The starting design is an antibody Fv directed at a helix-turn-helix domain-containing protein from Pseudomonadota. All structures here are modeled, and every statement about binding is a prediction drawn from those models rather than a measurement.

Target sequence: MSNYQDRLQAEIERVGVTHLSRKLGIARNTLYNWSEKANVPLDKLMAMGEHGLDVTYVITGNHTLPAQYSEQDIAIADSIKKLDPIIRNFIMKGLEL

Starting design: VH: QVQLQESGPGLVKPSETLSLTCTVSGFDMTVFNLHWVRQAPGKGLEWLGVIRFRGSTNYNTPFTSRLTISVDTSKNQFSLKLSSVTAADTAVYYCARGQFLALDHWGQGTLVTVSS VL: EIVLTQSPDFQSVTPKEKVTITCRASQSVEDDLHWYQQKPDQSPKLLIKHASRLASGIPSRFSGSGSGTDFTLTINSLEAEDAATYYCQQGYQELSTFGQGTKLEIK

Computed backbone of the complex, before any changes:
Amino acid sequence: MSNYQDRLQAEIERVGVTHLSRKLGIARNTLYNWSEKANVPLDKLMAMGEHGLDVTYVITGNHTLPAQYSEQDIAIADSIKKLDPIIRNFIMKGLEL
Amino acid sequence: QVQLQESGPGLVKPSETLSLTCTVSGFDMTVFNLHWVRQAPGKGLEWLGVIRFRGSTNYNTPFTSRLTISVDTSKNQFSLKLSSVTAADTAVYYCARGQFLALDHWGQGTLVTVSS
Amino acid sequence: EIVLTQSPDFQSVTPKEKVTITCRASQSVEDDLHWYQQKPDQSPKLLIKHASRLASGIPSRFSGSGSGTDFTLTINSLEAEDAATYYCQQGYQELSTFGQGTKLEIK
């Protein structure tokens, strides 16, 4: 299980230090410091969220699902996760996953 | 404590596929980038490629046709396969963990010799 | 491909002296330049990340500077344990390369 610091660092890297530096008007070194010390102010974390960082994932460890997935799509995925691993494997193979 | 450990055969025949596994512990491999680097005897370091925590890969240009890096998070492992090897592929192979492409933890390395 | 050229290839140095190693990139890598130390029969160890940031657990006698194409690793007051080969590495644009290495020996 990842921790908050590792998730923050992973998202800053994924979104891009140069991109966030430009959009927030801050130095690259500030972003490296936040990544290493996990001490980003809340308003700055939310601002990064407006520029591509998944704030929900950073805080909770759970990714934000795209809006195009219906409640039924999520329920199907959850049901598959609960299956016996042998049965789940047969289903995944049948779906070519 | 972060650890990475390479494993695989130490001898591979020319034209065959070199296959290595790196087993990791002490960190969540799903939030770090995972790299392979090699070093021929008496030579410098050569970056081979990376697999990112979301599964995408980048390979050093000379290796794009021969190299595959893959991950198995359920086993805390990631792998290297290098096809069609020659004597020039004889090297110590390192796995490493990276953030922002800085490699902050390295395995001990494993020597792979390509010989008839 | 971005080529990193280190200077010198080899240097024999006296303890307590200041040592400077340079790394020149064939094109700008901004600050995405990292330095490693490798002792004989050991894995490389990260010293400096992002041109000038000291890695965790690394003595303060090590420092890095530069941006763009010209970078410098400095060892202030060399110690005997610093005899090693030093590599620069760039991580710009999702592909990485290493310099050819600089070997330091103690006189």
């Amino acid at each position: 299980m990842s921790n908050y610091q590792d998730r923050l660092q992973a998202e800053i890297e994924r979104v891009g230090v140069t991109h966030l530096s430009r959009k927030l008007g801050i130095a690259r070194n500030t972003l490296y410091n936040w990544s290493e010390k996990a001490n980003v102010p809340l308003d700055k974390l939310m601002a990064m969220g407006e520029h591509g960082l998944d704030v929900t994932y950073v805080i909770t460890g759970n990714h934000t699902l795209p809006a195009q997935y219906s409640e039924q799509d999520i329920a199907i995925a959850d049901s598959i996760k609960k299956l016996d691993p042998i049965i789940r494997n047969f289903i995944m193979k049948g779906l070519e996953l | 404590q972060v650890q990475l450990q390479e494993s695989g055969p130490g001898l591979v025949k020319p034209s065959e596929t070199l296959s290595l596994t790196c087993t990791v512990s002490g960190f969540d491999m799903t939030v770090f980038n995972l790299h392979w680097v090699r070093q021929a005897p008496g030579k410098g370091l050569e970056w081979l490629g990376v697999i990112r925590f979301r599964g995408s890969t980048n390979y050093n240009t000379p290796f794009t046709s021969r190299l595959t890096i893959s991950v198995d998070t359920s086993k805390n492992q990631f792998s290297l396969k290098l096809s069609s090897v020659t004597a020039a592929d004889t090297a110590v192979y390192y796995c490493a963990r990276g953030q922002f492409l800085a490699l902050d933890h390295w395995g001990q390395g494993t020597l792979v010799t390509v010989s008839s | 491909e971005i080529v990193l050229t280190q200077s010198p290839d080899f240097q024999s140095v006296t303890p307590k002296e200041k040592v400077t190693i340079t790394c020149r990139a064939s094109q700008s890598v901004e600050d995405d330049l990292h330095w490693y130390q490798q002792k004989p029969d050991q894995s490389p160890k990260l010293l400096i990340k992002h041109a000038s940031r000291l890695a965790s657990g690394i003595p303060s006698r090590f420092s890095g500077s530069g941006s763009g194409t010209d970078f410098t690793l400095t060892i202030n007051s060399l110690e005997a344990e610093d005899a090693a080969t030093y590599y620069c590495q760039q991580g710009y644009q999702e592909l990485s390369t290493f310099g050819q290495g600089t070997k330091l020996e103690i006189k």

Antibody residues carry H: for the heavy chain or L: for the light chain, and residues without a prefix belong to the target. Numbering is sequential along each chain, not by an antibody scheme.

The Fv sits on a mostly helical surface. CDR-H1 lies along the target's N-terminal stretch from Met1 to Glu13, with CDR-H2 near Arg14. From CDR-H3, H:Phe100 reaches both the helix bearing Glu13 and the one bearing Tyr32. The light chain covers Arg28 to Glu36, largely through salt bridges and hydrogen bonds. Each mutant is compared with the parent sequence, meaning the best design up to that point.

## Mutant 1: H:R54W

For the H:R54W mutant, predicted affinity rises relative to the starting design. In CDR-H2, H:Arg54 holds a positive charge close to the target's Arg14. Tryptophan instead packs against Arg14, and neighboring H:Phe53 joins it. The gain probably comes from trading repulsion for a broad aromatic face, a good partner for arginine. This mutant becomes the parent sequence.

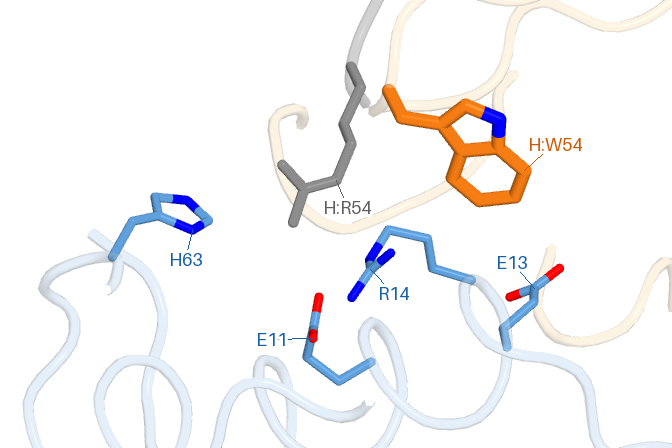
H:R54W beside Glu13 and Arg14, with the old side chain in gray, the new one in orange and target residues in blue. Dashes in these pictures mark polar contacts in a single prediction; a bond that most other predictions lack is treated as absent in the text.

## Mutant 2: H:F32H, H:W54Q, L:H50L

The modeled affinity conferred by H:F32H, H:W54Q and L:H50L trails that of the parent sequence by a wide margin. H:Phe32 rests against Asp6, whereas histidine only grazes Asp6 and Gln9. H:Gln54 still meets Arg14 and L:Leu50 still meets Tyr32, but L:Asp31 stops packing against Arg28. Losing the rings at H:54 and L:50 may matter, although no one change can be blamed. The parent sequence stays.

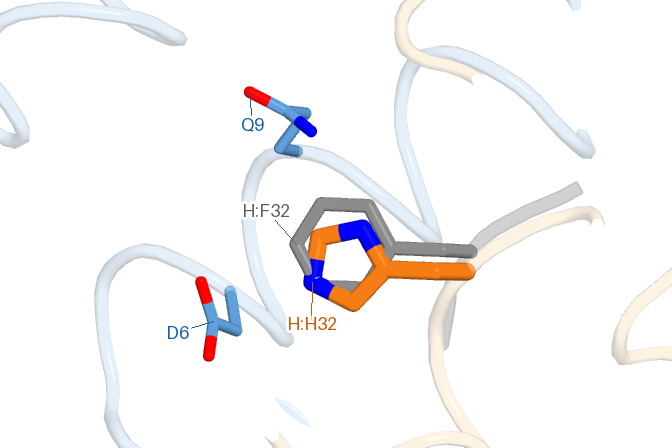
H:F32H with the target's Asp6 and Gln9.

## Mutant 3: L:D32L

When L:D32L is applied, binding is expected to weaken sharply. L:Asp32, in CDR-L1, makes both a salt bridge to Arg28 and a hydrogen bond to Tyr32. Leucine is similar in size but can form neither, and it hardly reaches either residue. L:Asp31 also loses its packing against Arg28. The site appears to need polar chemistry, and the aspartate is kept.

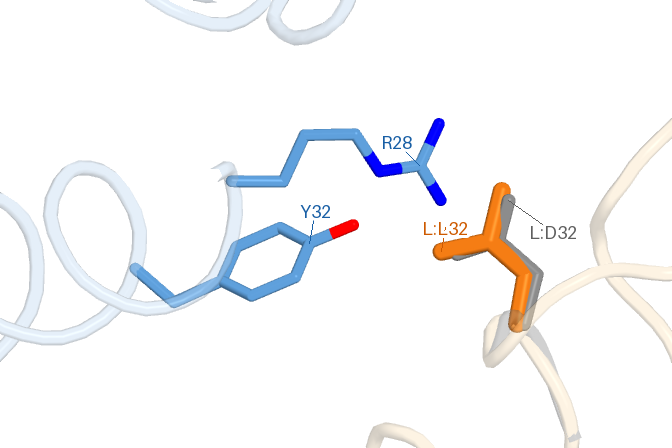
L:D32L near Arg28 and Tyr32, with the old binder laid onto the new pose.

## Mutant 4: H:D28G, H:F32L, L:R53Y

For the mutant combining H:D28G, H:F32L and L:R53Y, predicted affinity falls far below the parent sequence's. H:Asp28 lies against Met1 and Ser2 and hydrogen-bonds to the Ser2 backbone, while glycine merely brushes Met1. H:Leu32 loses hold of Asp6. In CDR-L2, L:Arg53 engages Asn29, Tyr32, Asn33 and Glu36, but tyrosine only leans on Asn29. Packing between L:Asp31 and Arg28 goes too. The cost may be shared across both chains, and none of the changes is kept.

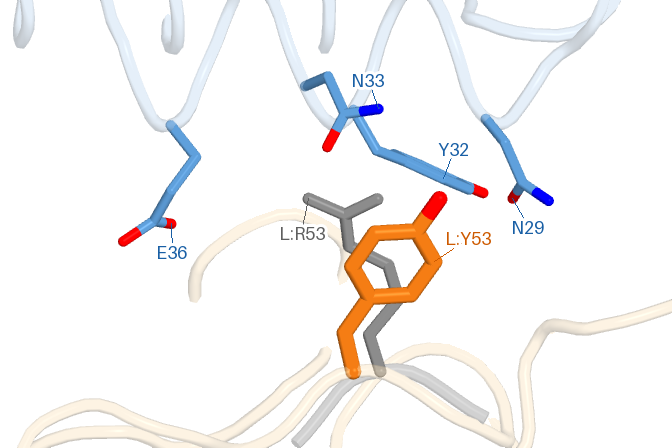
L:R53Y with Asn29, Tyr32, Asn33 and Glu36 of the target.

## Mutant 5: H:D28Y, H:N33D, H:F53R

The computed affinity conferred by H:D28Y, H:N33D and H:F53R lags far behind that of the parent sequence. H:Tyr28 stays against Met1 and Ser2, with the backbone hydrogen bond moving to Met1. H:Arg53 gives up the phenylalanine's contact with Arg14 but hydrogen-bonds to the Ala10 backbone, and both it and H:Arg52 form salt bridges to Glu13. H:Asp33, however, replaces a hydrogen bond to Glu13 with a nearby negative charge.

That repulsion may outweigh the new bonds, though this mutant does not isolate it. Added contacts need not make a better interface, and the parent sequence stands.

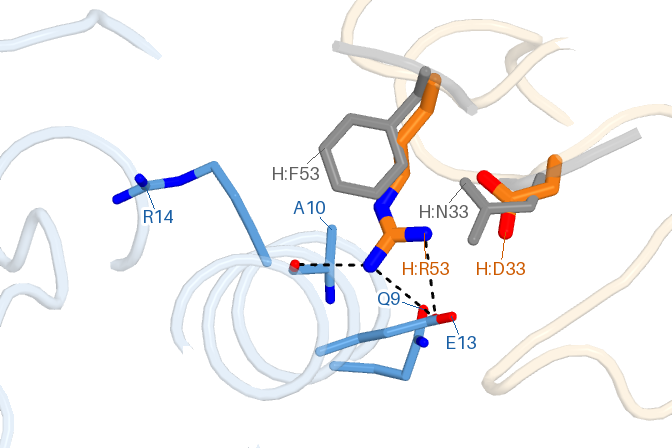
H:F53R and H:N33D around Ala10, Glu13 and Arg14.

## Mutant 6: L:R53E

With L:R53E applied, the hold on the target is predicted to weaken. The arginine hydrogen-bonds to Asn29 and Asn33, lies against Tyr32 and Asn33, and pairs with Glu36. Glutamate keeps none of this and brings its own negative charge near Glu36, plausibly turning attraction into repulsion. L:Asp31 also loses its packing against Arg28. The change is dropped.

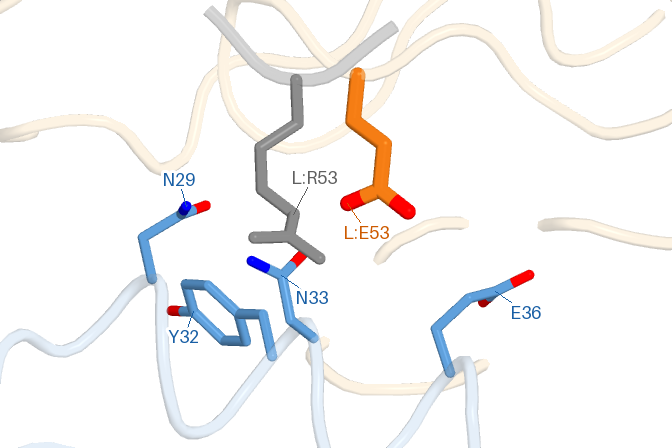
L:R53E alongside Asn29, Tyr32, Asn33 and Glu36.

## Mutant 7: L:D32Y

For the L:D32Y mutant, modeled affinity falls relative to the parent sequence. A hydrogen bond to Arg28 replaces the aspartate's salt bridge and its bond to Tyr32. L:Asp31 picks up Tyr32, but H:Phe100 loses Tyr32 and Ser35, and H:Val31 loses Ala10, suggesting that the bulky ring disturbs the fit. Keeping a polar link to Arg28 may be why tyrosine costs less than leucine. L:Asp32 remains.

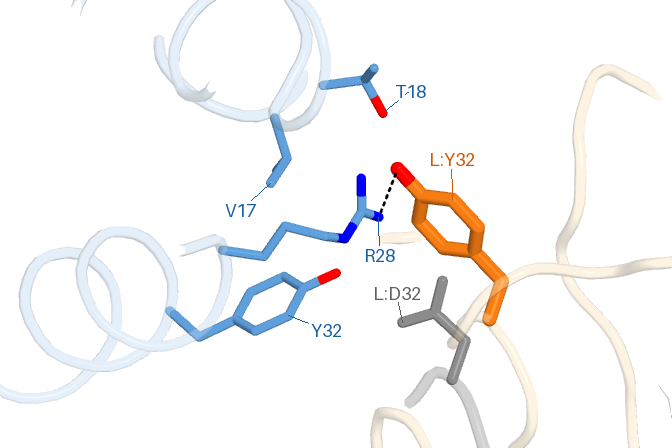
L:D32Y among Val17, Thr18, Arg28 and Tyr32 of the target.

## Mutant 8: L:K49Y

The predicted affinity conferred by L:K49Y trails that of the parent sequence. L:Lys49 is a framework residue, yet it forms a salt bridge with Glu36. Tyrosine touches and hydrogen-bonds to the same glutamate, while across the interface H:Phe53 loses Arg14. A neutral donor seems a poor substitute for the positive charge, and the lysine is retained.

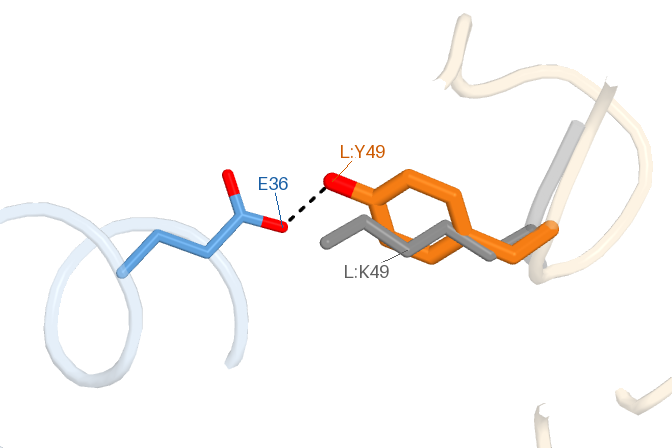
L:K49Y next to the target's Glu36.

## Mutant 9: H:V31E

When H:V31E is applied, binding is expected to weaken. The small valine in CDR-H1 fits against Ser2, Asp6 and Ala10. Glutamate gains hydrogen bonds to Ser2 and Tyr57, and H:Trp54 now touches Glu13. However, the new carboxylate sits near Asp6, and H:Asp28 loses its grip on Met1 and Ser2. Repulsion and the lost N-terminal contacts probably outweigh the gains. The valine stays.

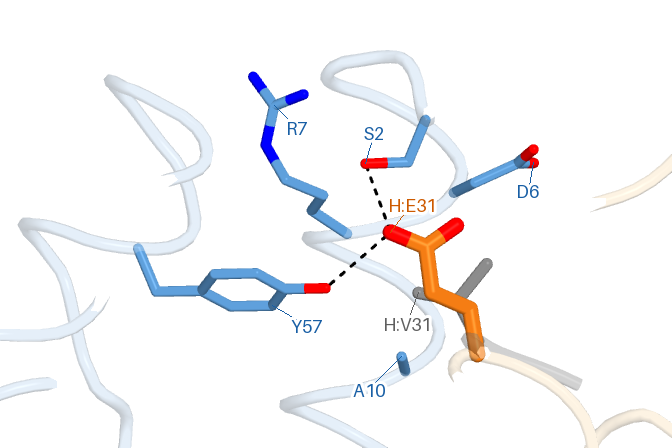
H:V31E with Ser2, Asp6, Ala10 and Tyr57.

## Mutant 10: H:F32R

For the H:F32R mutant, computed affinity rises above that of the parent sequence. The phenylalanine's packing against Asp6 disappears and arginine only skims Gln9, so the contacts do not explain the result. A positive charge may suit the neighborhood of acidic Asp6, though this model shows no salt bridge between them. H:F32R joins H:R54W in the parent sequence.

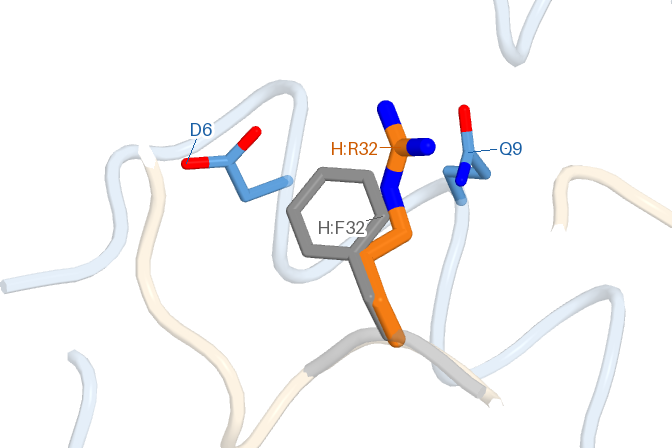
H:F32R near Asp6 and Gln9.

## Mutant 11: L:R53D

The affinity predicted for L:R53D falls short of the parent sequence's. Aspartate scarcely reaches Asn29, giving up the arginine's hydrogen bonds, its packing against Tyr32 and its salt bridge to Glu36. L:His50 also loses a hydrogen bond to Tyr32. Together with the glutamate mutant, this suggests that the position needs a long, positive side chain. L:Arg53 is kept.

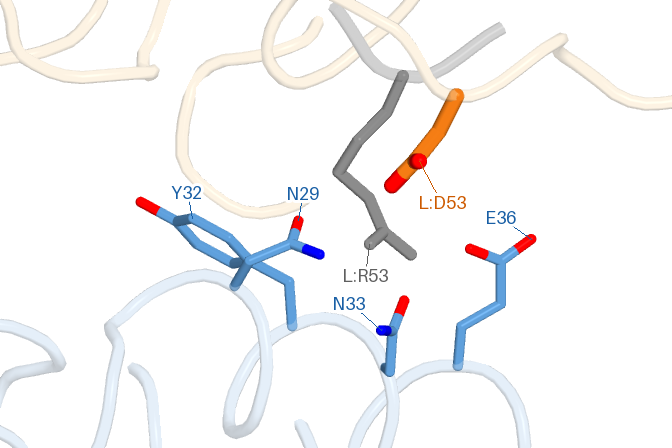
L:R53D with the target's Asn29, Tyr32, Asn33 and Glu36.

## Mutant 12: H:F100Q, L:E30D, L:D31Y

When H:F100Q, L:E30D and L:D31Y are applied together, modeled binding weakens greatly. H:Phe100 nestles among Gln9, Ile12, Glu13, Val17, Tyr32 and Ser35, and its backbone hydrogen-bonds to Glu13. Glutamine retains only Tyr32. L:Asp30 preserves its position's salt bridge to Arg28, but L:Tyr31 loses that partner and just grazes Asn29.

New bonds from H:Arg32 to Asp6 and Gln9 do not make up the difference. The missing ring and the lost L:Asp31 bridge are both plausible causes, and the parent sequence is unchanged.

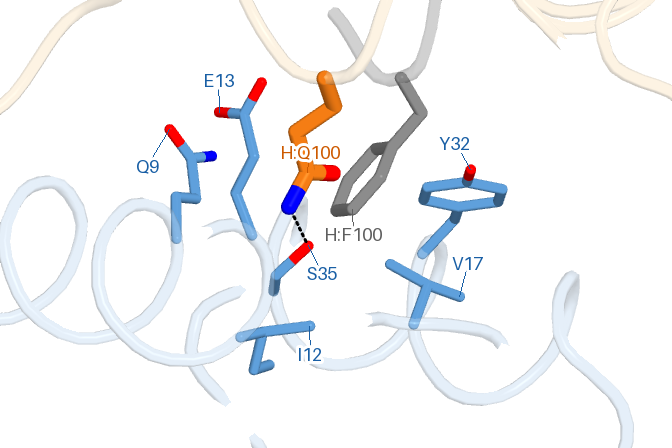
H:F100Q among Gln9, Ile12, Glu13, Val17, Tyr32 and Ser35.

## Mutant 13: H:V31F, H:R32Q, H:F100Y

For the mutant carrying H:V31F, H:R32Q and H:F100Y, predicted affinity drops steeply from the parent sequence's. The model cannot place this antibody reliably, so there are no new contacts to interpret. Enlarging both H:Val31, which rests against Ser2, Asp6 and Ala10, and the well-surrounded H:Phe100 could cause crowding, and H:32 also loses its charge. These explanations are conjecture, and all three changes are discarded.

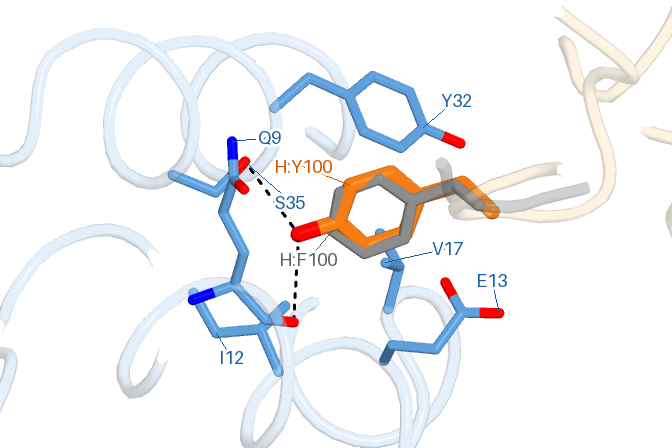
H:F100Y with target residues including Ile12, Glu13, Val17 and Tyr32.

## Mutant 14: H:S56E, H:L101M, L:E30L

The modeled affinity conferred by H:S56E, H:L101M and L:E30L exceeds that of the parent sequence. Position H:56 in CDR-H2 has no lasting target contact before or after, and H:101 in CDR-H3 only brushes Glu13 either way. L:Leu30 trades a salt bridge with Arg28 for packing against it, while H:Arg32 gains a hydrogen bond to Gln9.

Since L:Asp31 and L:Asp32 already pair with Arg28, a third acid may be worth less than a nonpolar contact. The credit cannot be assigned to one change, and all three enter the parent sequence.

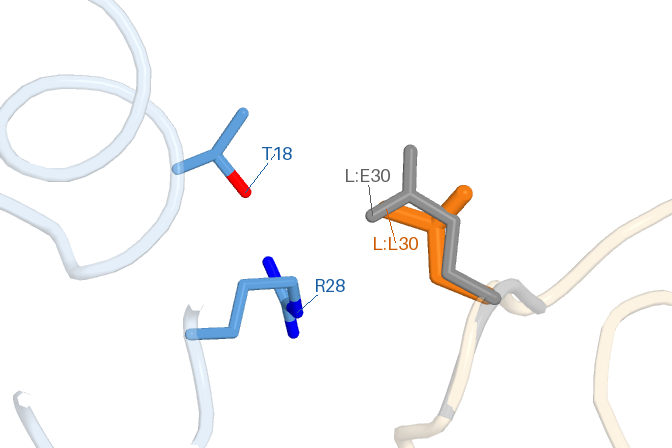
L:E30L near Thr18 and Arg28, with the old binder superposed on the new pose.

## Mutant 15: H:F100R

When H:F100R is applied, binding is expected to weaken severely. Arginine keeps the backbone hydrogen bond and lies against Glu13 and Tyr32, but loses Gln9, Ile12, Val17 and Ser35. L:Asp32 and L:His50 both lose their hydrogen bonds to Tyr32, although L:Asp31 gains one and H:Arg32 pairs with Asp6. This single change suggests that a flexible, charged side chain cannot stand in for the ring at this partly hydrophobic site. The phenylalanine stays.

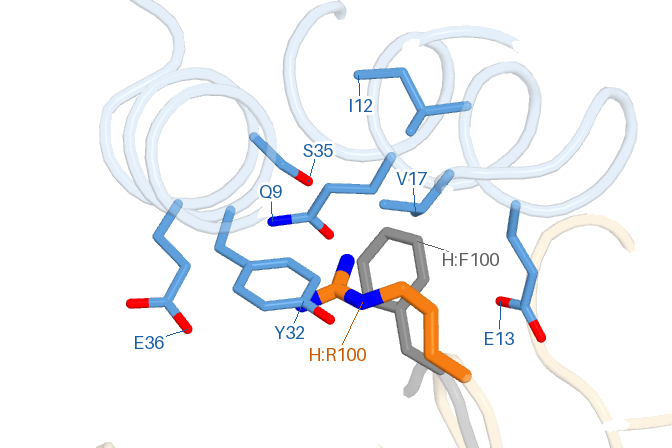
H:F100R amid Gln9, Ile12, Glu13, Val17, Tyr32 and Ser35.

## What the target favors

The best design overall is mutant 14, which carries H:F32R, H:R54W, H:S56E, H:L101M and L:E30L. Its predicted binding is far better than the starting design's, and its interface is modeled with confidence.

Final design: VH: QVQLQESGPGLVKPSETLSLTCTVSGFDMTVRNLHWVRQAPGKGLEWLGVIRFWGETNYNTPFTSRLTISVDTSKNQFSLKLSSVTAADTAVYYCARGQFMALDHWGQGTLVTVSS VL: EIVLTQSPDFQSVTPKEKVTITCRASQSVLDDLHWYQQKPDQSPKLLIKHASRLASGIPSRFSGSGSGTDFTLTINSLEAEDAATYYCQQGYQELSTFGQGTKLEIK

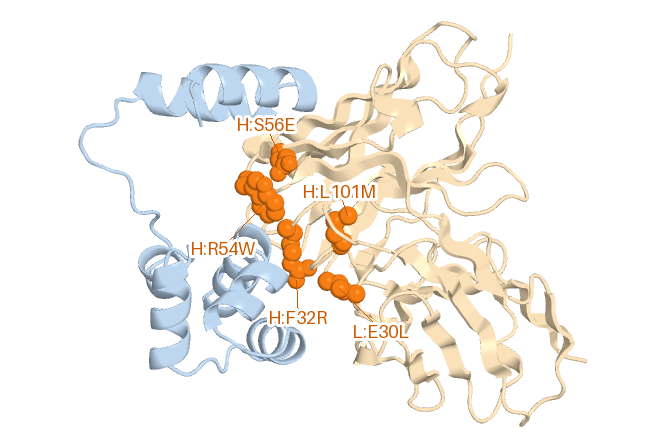
The whole final complex, with the target in pale blue, the binder in pale orange and side chains that differ from the start as orange spheres.

The predictions favor an aromatic center flanked by well-matched polar groups. Phenylalanine at H:100 spans the site around Ile12, Val17 and Tyr32, while H:Trp54, supported by H:Phe53, covers Arg14. In CDR-H1 they favor a small nonpolar residue at H:31 and arginine at H:32. H:Asp28 and H:Asn33 supply hydrogen bonds to Ser2 and Glu13, though both are varied only in combination with other changes.

On the light chain, the models favor acids facing Arg28, most clearly L:Asp32, with room for leucine at L:30. Glu36 is best met by the positive charges of L:Lys49 and L:Arg53, the latter also reaching Asn29 and Asn33. The choices to avoid are like charges beside Asp6, Glu13, Arg14 or Glu36, nonpolar or bulky residues at L:32, and flexible polar side chains in place of the ring at H:100.